Target, a DUF6673 domain-containing protein: MELIINDVKLEGDLMDADFMEKFEQSMIKMRDTAQAKKRENFPTAAANYRAQCEVVNVCFDEIFGSGTADRLFHGKMNVMEHLKAIEKVSEWAASERKTLNDFTNRYTQRQQAATRQMQTAQFVSQQHGHGKGKRH

Starting design, an 86-residue minibinder: SKELLAYLKKAKSELEERVDNVKDDHDIVDIFWKAFYRIWLFYVPSDEVRDALNRIHDSALRNGELTKDEVEEAISLLQEILEDLE

This is the structural model for those sequences.
Amino acid sequence: MELIINDVKLEGDLMDADFMEKFEQSMIKMRDTAQAKKRENFPTAAANYRAQCEVVNVCFDEIFGSGTADRLFHGKMNVMEHLKAIEKVSEWAASERKTLNDFTNRYTQRQQAATRQMQTAQFVSQQHGHGKGKRH
Amino acid sequence: SKELLAYLKKAKSELEERVDNVKDDHDIVDIFWKAFYRIWLFYVPSDEVRDALNRIHDSALRNGELTKDEVEEAISLLQEILEDLE
Repeated sequence: MELIINDVKLEGDLMDADFMEKFEQSMIKMRDTAQAKKRENFPTAAANYRAQCEVVNVCFDEIFGSGTADRLFHGKMNVMEHLKAIEKVSEWAASERKTLNDFTNRYTQRQQAATRQMQTAQFVSQQHGHGKGKRH
Repeated sequence: SKELLAYLKKAKSELEERVDNVKDDHDIVDIFWKAFYRIWLFYVPSDEVRDALNRIHDSALRNGELTKDEVEEAISLLQEILEDLE
């Protein structure tokens, strides 16, 4: 699945351990920081909106590289646009992980079938080759 | 707000429709995450509800899916929030 937000294509490989670690850490950091800032007292709603948007901007720059938030938002501090961007990242991540999980489940089913075939062949071979153990 | 209330009612209903088919349903994680981020922006849950939602969020992020038990817990947490909003 391609990740396109506000006509900007973002690149990432959730199958790469280093990228996945950075993605996971940055998403958790964003959540915790945003939750902490939501309990702060801000003098205006606009100050709260800017604080929330800044948390999201840091997350995008950490995951996708410096300047990413500027390319996505052009300095605009719109809470709903930032929320929609995070939702698209989450949708992309869920789709990529679903693809891996589906591939893994299919591979496991094939490995289990191959293992049963080998166990059957070994059992038949043990019955027919029981005389090897009598060689001494 | 009324918009948050309507959104979370819809999200809860959508999870309820899917909870018995978690392994084959592609939408569950997306539905949960979208509801979770709206809660994060527009609601201040109790510490207990926040920590439980965060635990489910971490599980979805790490595993790319949710178990039936986690979806059932998410449904229960949404109901608790909805009762507080109403």

The target's site is helical, with nonpolar residues such as M27, L83 and I86 lying among charged ones such as R31, E87 and R97. The binder meets it mainly through helices 2 and 3. All structures and binding outcomes here are computed, and none is measured.

Problem: True or false: the binder edit G64D would impair recognition of the target?

Solution: True, recognition is predicted to suffer. This loop glycine only grazes target R97 and N101. Aspartate rests against R97, but neighbouring binder N63 loses its backbone hydrogen bonds to R97 and N101. The starting design remains the best design so far.

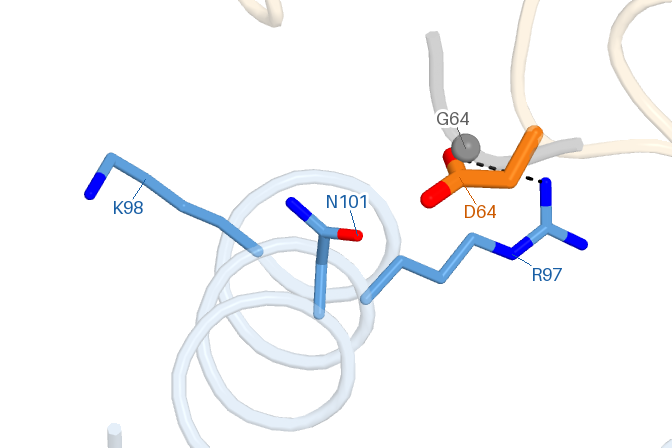
G64D with target R97, K98 and N101, showing the old residue in gray, the new one in orange and the target's residues in blue. Only one of the repeated predictions is pictured each time, with dashes for its possible hydrogen bonds; the discussion ignores those that don't recur across predictions.

Problem: What consequence does G64E have for binding?

Solution: Predicted binding becomes weaker. Glutamate forms a salt bridge with target R97, yet binder N63 loses the same backbone bonds. Both acidic replacements may disturb a loop shape that flexible glycine allows, and G64 stays.

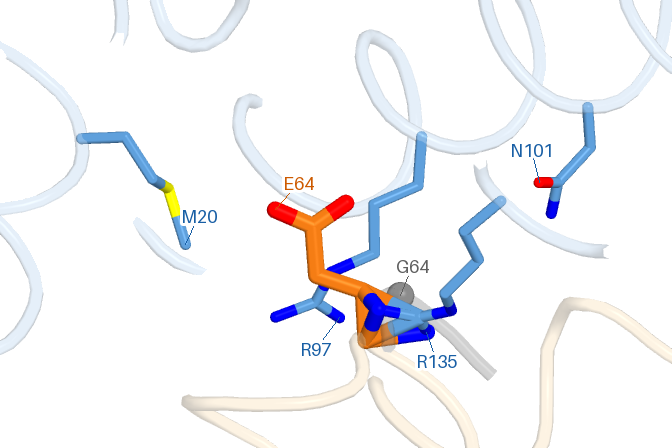
G64E with target M20, R97, N101 and R135.

Problem: Assuming the N63M design were built, would it beat the best design so far?

Solution: Probably not; they are predicted to be even. Methionine at this helix 3 position keeps the backbone hydrogen bond to target R97 and loses the one to N101, suggesting that the latter is dispensable. N63 stays.

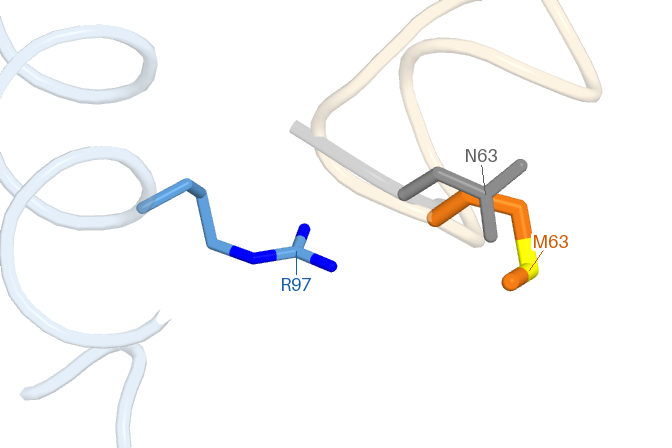
N63M with target R97.

Problem: Hypothetically, would Y37W make this binder worse or better at binding the target?

Solution: Better, by prediction. On helix 2, tyrosine lies against target I86 and hydrogen-bonds to S90. Tryptophan keeps the I86 contact and also reaches target M27, M30 and R31, so its larger ring probably covers this mostly nonpolar patch more fully. Binder N54 and H57 also gain contacts with R31. Y37W is carried forward.

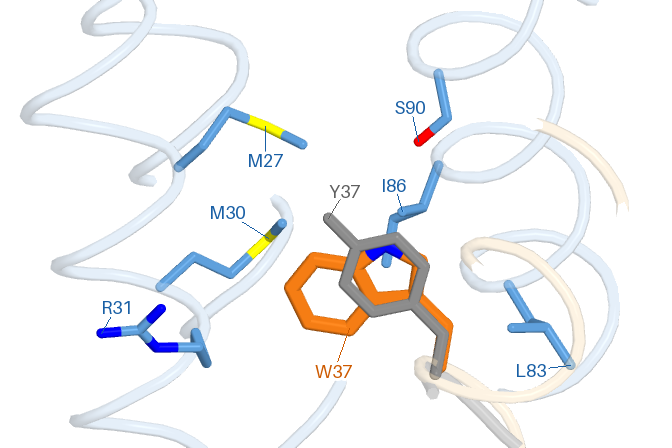
Y37W with target M27, M30, R31, L83, I86 and S90.

Problem: Does D47N reduce the binder's affinity for the target?

Solution: No, predicted affinity seems steady. Aspartate on helix 3 forms a salt bridge with target R39, which neutral asparagine merely brushes. Binder V44 also loses contact with target K38 and R39, at no evident cost. D47 stays.

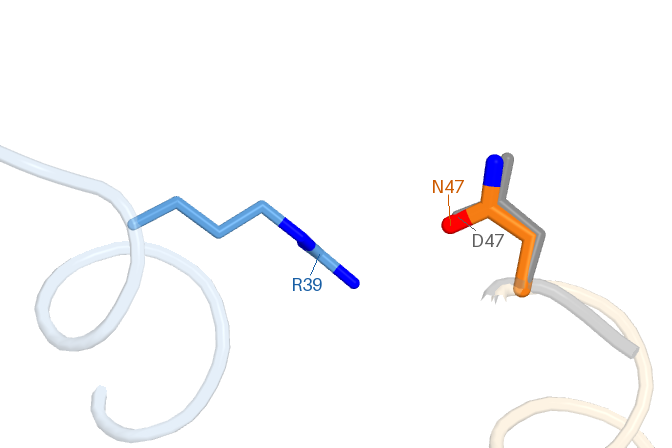
D47N with target R39.

Problem: True or false: D47A would impair recognition of the target?

Solution: False; modelled recognition stays steady. Alanine gives up the bridge to target R39 and makes no lasting contact of its own. Together with D47N, this suggests the bridge adds little. The edit is not kept.

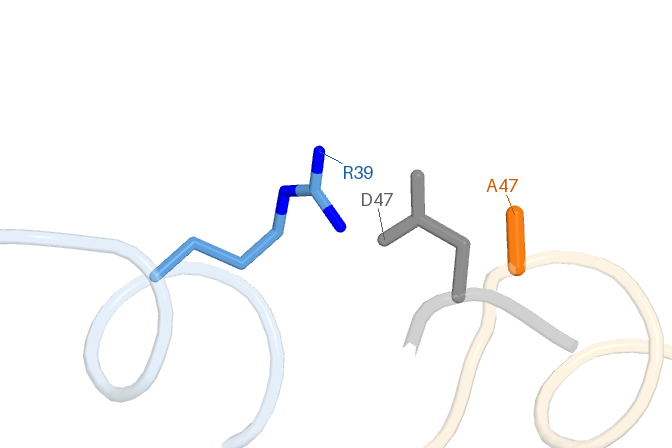
D47A with target R39.

Problem: What consequence does Y43N have for binding?

Solution: Essentially none; predicted binding is about the same. Tyrosine and asparagine alike only skim target K38 from this loop, so there is probably little to gain or lose. Y43 stays.

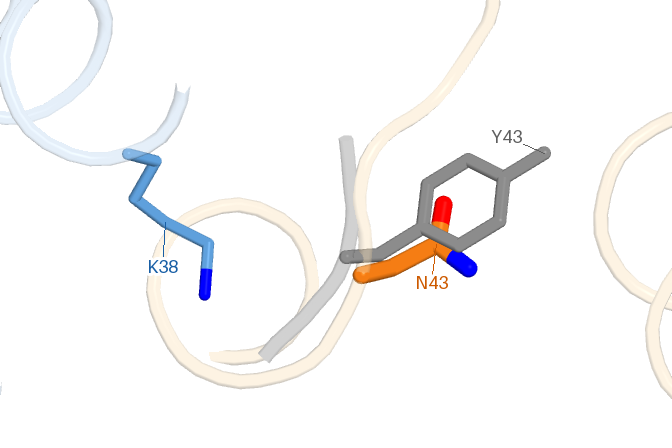
Y43N with target K38.

Problem: Assuming the W37M design were built, would it beat the best design so far?

Solution: Probably not; it is expected to fall short. Methionine touches target L83 and I86 but gives up tryptophan's contacts with M27, M30 and R31. Nonpolar character alone seems insufficient, since neither methionine nor tyrosine spans the patch as tryptophan does. W37 stays.

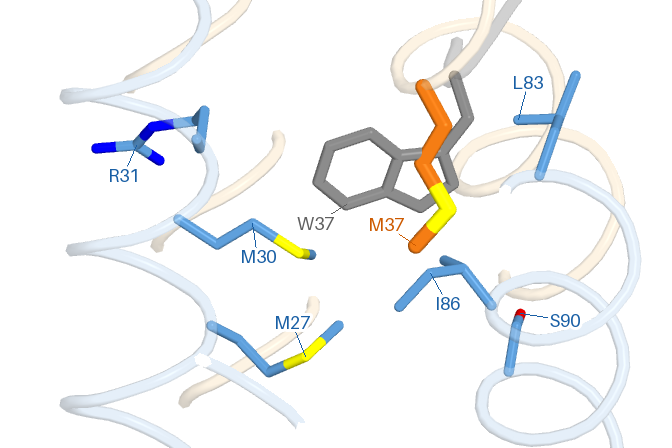
W37M with target M27, M30, R31, L83, I86 and S90.

Problem: Hypothetically, would F36L make binding worse or better?

Solution: Neither, according to the prediction. Phenylalanine on helix 2 leans on target R31, while the smaller leucine has no consistent target contact. The ring's contact appears expendable, but the edit brings no advantage and F36 stays.

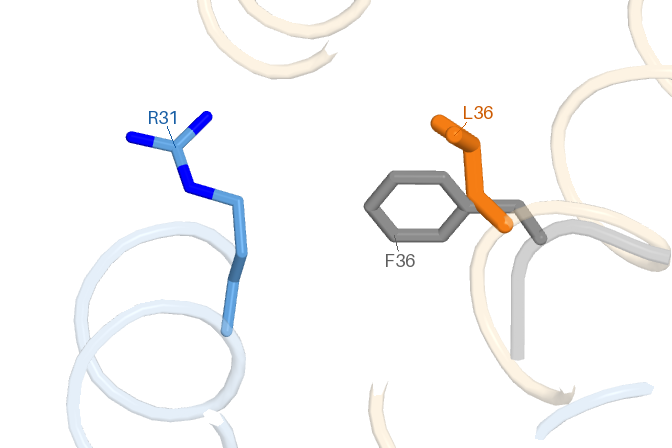
F36L with target R31.

Problem: Does L61D reduce the binder's affinity for the target?

Solution: Yes, predicted affinity falls sharply. Leucine on helix 3 nestles against target M27 and I28 and makes a backbone hydrogen bond to R97. With aspartate, the binder cannot be placed reliably, so its new contacts are unknown. A likely cause is the cost of burying a charge against nonpolar side chains. L61 stays.

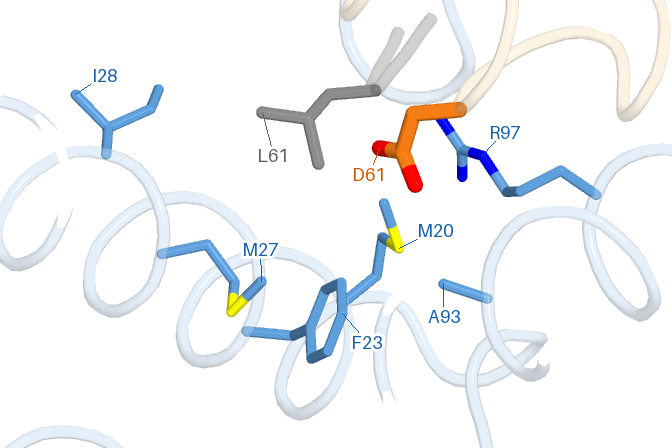
L61D with target M20, F23, M27, I28, A93 and R97.

Problem: True or false: D30I would impair recognition of the target?

Solution: False; recognition is predicted to improve. Aspartate on helix 2 sits close to target E91, which is also negative. Isoleucine instead rests on target A94, and binder K34 gains a salt bridge with E91. Relief of repulsion, nonpolar contact and the new bridge may all contribute. D30I is carried forward alongside Y37W.

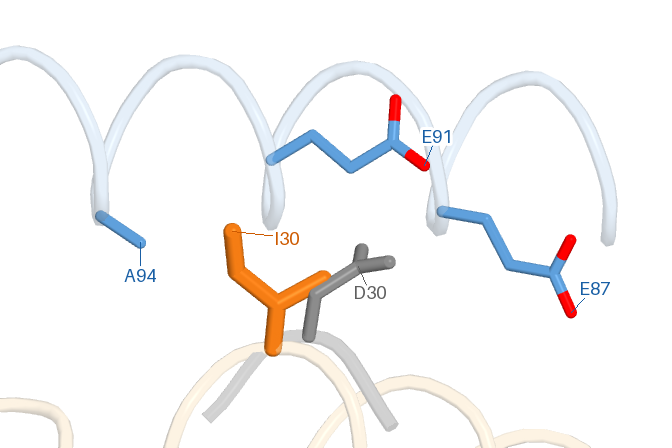
D30I with target E87, E91 and A94.

Problem: What consequence does F36W have for binding?

Solution: Modelled binding becomes weaker. Tryptophan lies against target R31 as phenylalanine does, but binder W37 loses its contact with R31, while binder W33 and W40 lose target A93 and I86, respectively. Since leucine is tolerated here, the extra bulk may be displacing its neighbours. F36 stays.

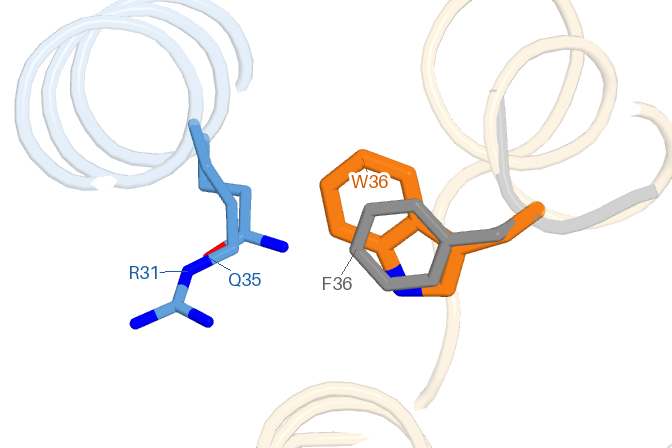
F36W with target R31 and Q35.

Problem: Assuming the L41Y design were built, would it beat the best design so far?

Solution: Probably not; their computed binding is about even. On helix 2, tyrosine preserves leucine's contacts with target K38, V79 and L83 and adds a hydrogen bond to the V79 backbone. That bond may only repay the cost of taking the hydroxyl out of water. L41 stays.

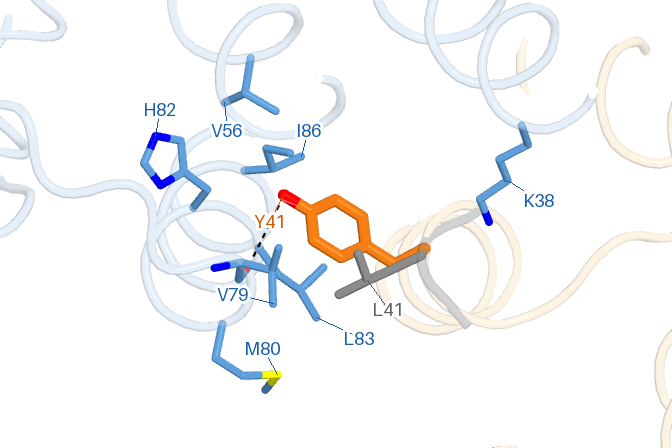
L41Y with target K38, V56, V79, M80, H82, L83 and I86.

Problem: Hypothetically, would W40T make binding worse or better?

Solution: Better, the prediction indicates. Tryptophan on helix 2 presses against target A34, V56 and I86, whereas threonine only grazes R31, A34, Q35 and K38. Target V79 now meets binder F42 instead of L41, and binder W37 loses a hydrogen bond to target S90. These contacts do not explain the gain, though a smaller residue might let the helix settle more comfortably. W40T is carried forward.

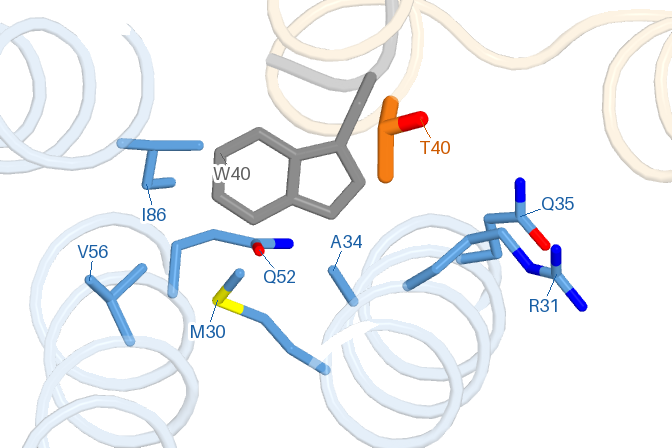
W40T with target M30, R31, A34, Q35, Q52, V56 and I86.

Problem: Does W33N reduce the binder's affinity for the target?

Solution: No, computed affinity seems steady. Tryptophan on helix 2 covers target S90, A93 and A94, while asparagine scarcely reaches S90. Binder I30 also loses target A94, and binder K34 loses its bridge to E91. The contacts leave it unclear why these losses cost so little. W33 stays.

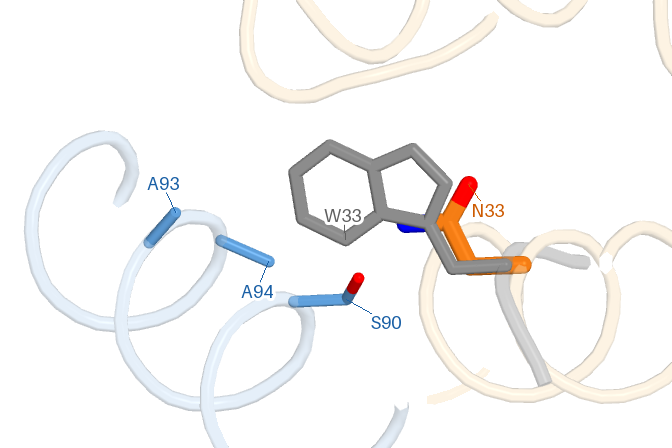
W33N with target S90, A93 and A94.

Problem: True or false: N54D would impair recognition of the target?

Solution: False; recognition is expected to hold steady. On helix 3, aspartate keeps asparagine's hydrogen bonds to target R31 and Q35. It adds a salt bridge with R31 but brings negative charge near target D32, so attraction and repulsion may cancel. N54 stays.

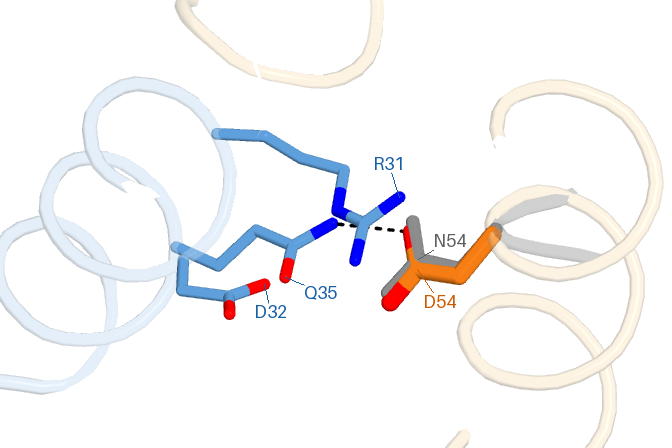
N54D with target R31, D32 and Q35.

The best design overall carries D30I, Y37W and W40T. It is predicted to bind far better than the starting design, and its interface is modelled with confidence.

Final sequence: SKELLAYLKKAKSELEERVDNVKDDHDIVIIFWKAFWRITLFYVPSDEVRDALNRIHDSALRNGELTKDEVEEAISLLQEILEDLE

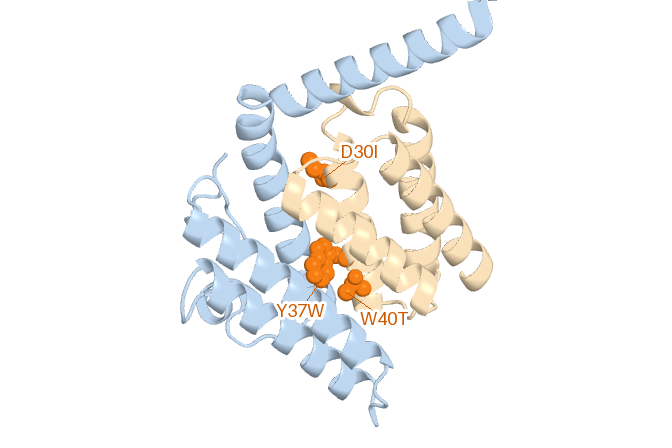
The whole final complex, with the target in pale blue, the binder in pale orange and the side chains that differ from the start as orange spheres.

Against this target, the predictions favor nonpolar side chains of the right size, above all tryptophan at binder position 37, spanning target M27, M30, R31 and I86, and leucine at 61, against target M27 and I28. They prefer isoleucine to aspartate at 30, threonine to tryptophan at 40, and glycine at 64. Salt bridges from binder R38 to target E87 and from binder D58 to target R31 accompany this packing, though no edit tests them.

Binder positions 33, 41, 43, 47, 54 and 63 tolerate the replacements tried, and an added salt bridge or hydrogen bond does not ensure a predicted gain. The predictions favor avoiding acidic residues at 30, 61 and 64, tryptophan at 36 and 40, and smaller side chains at 37.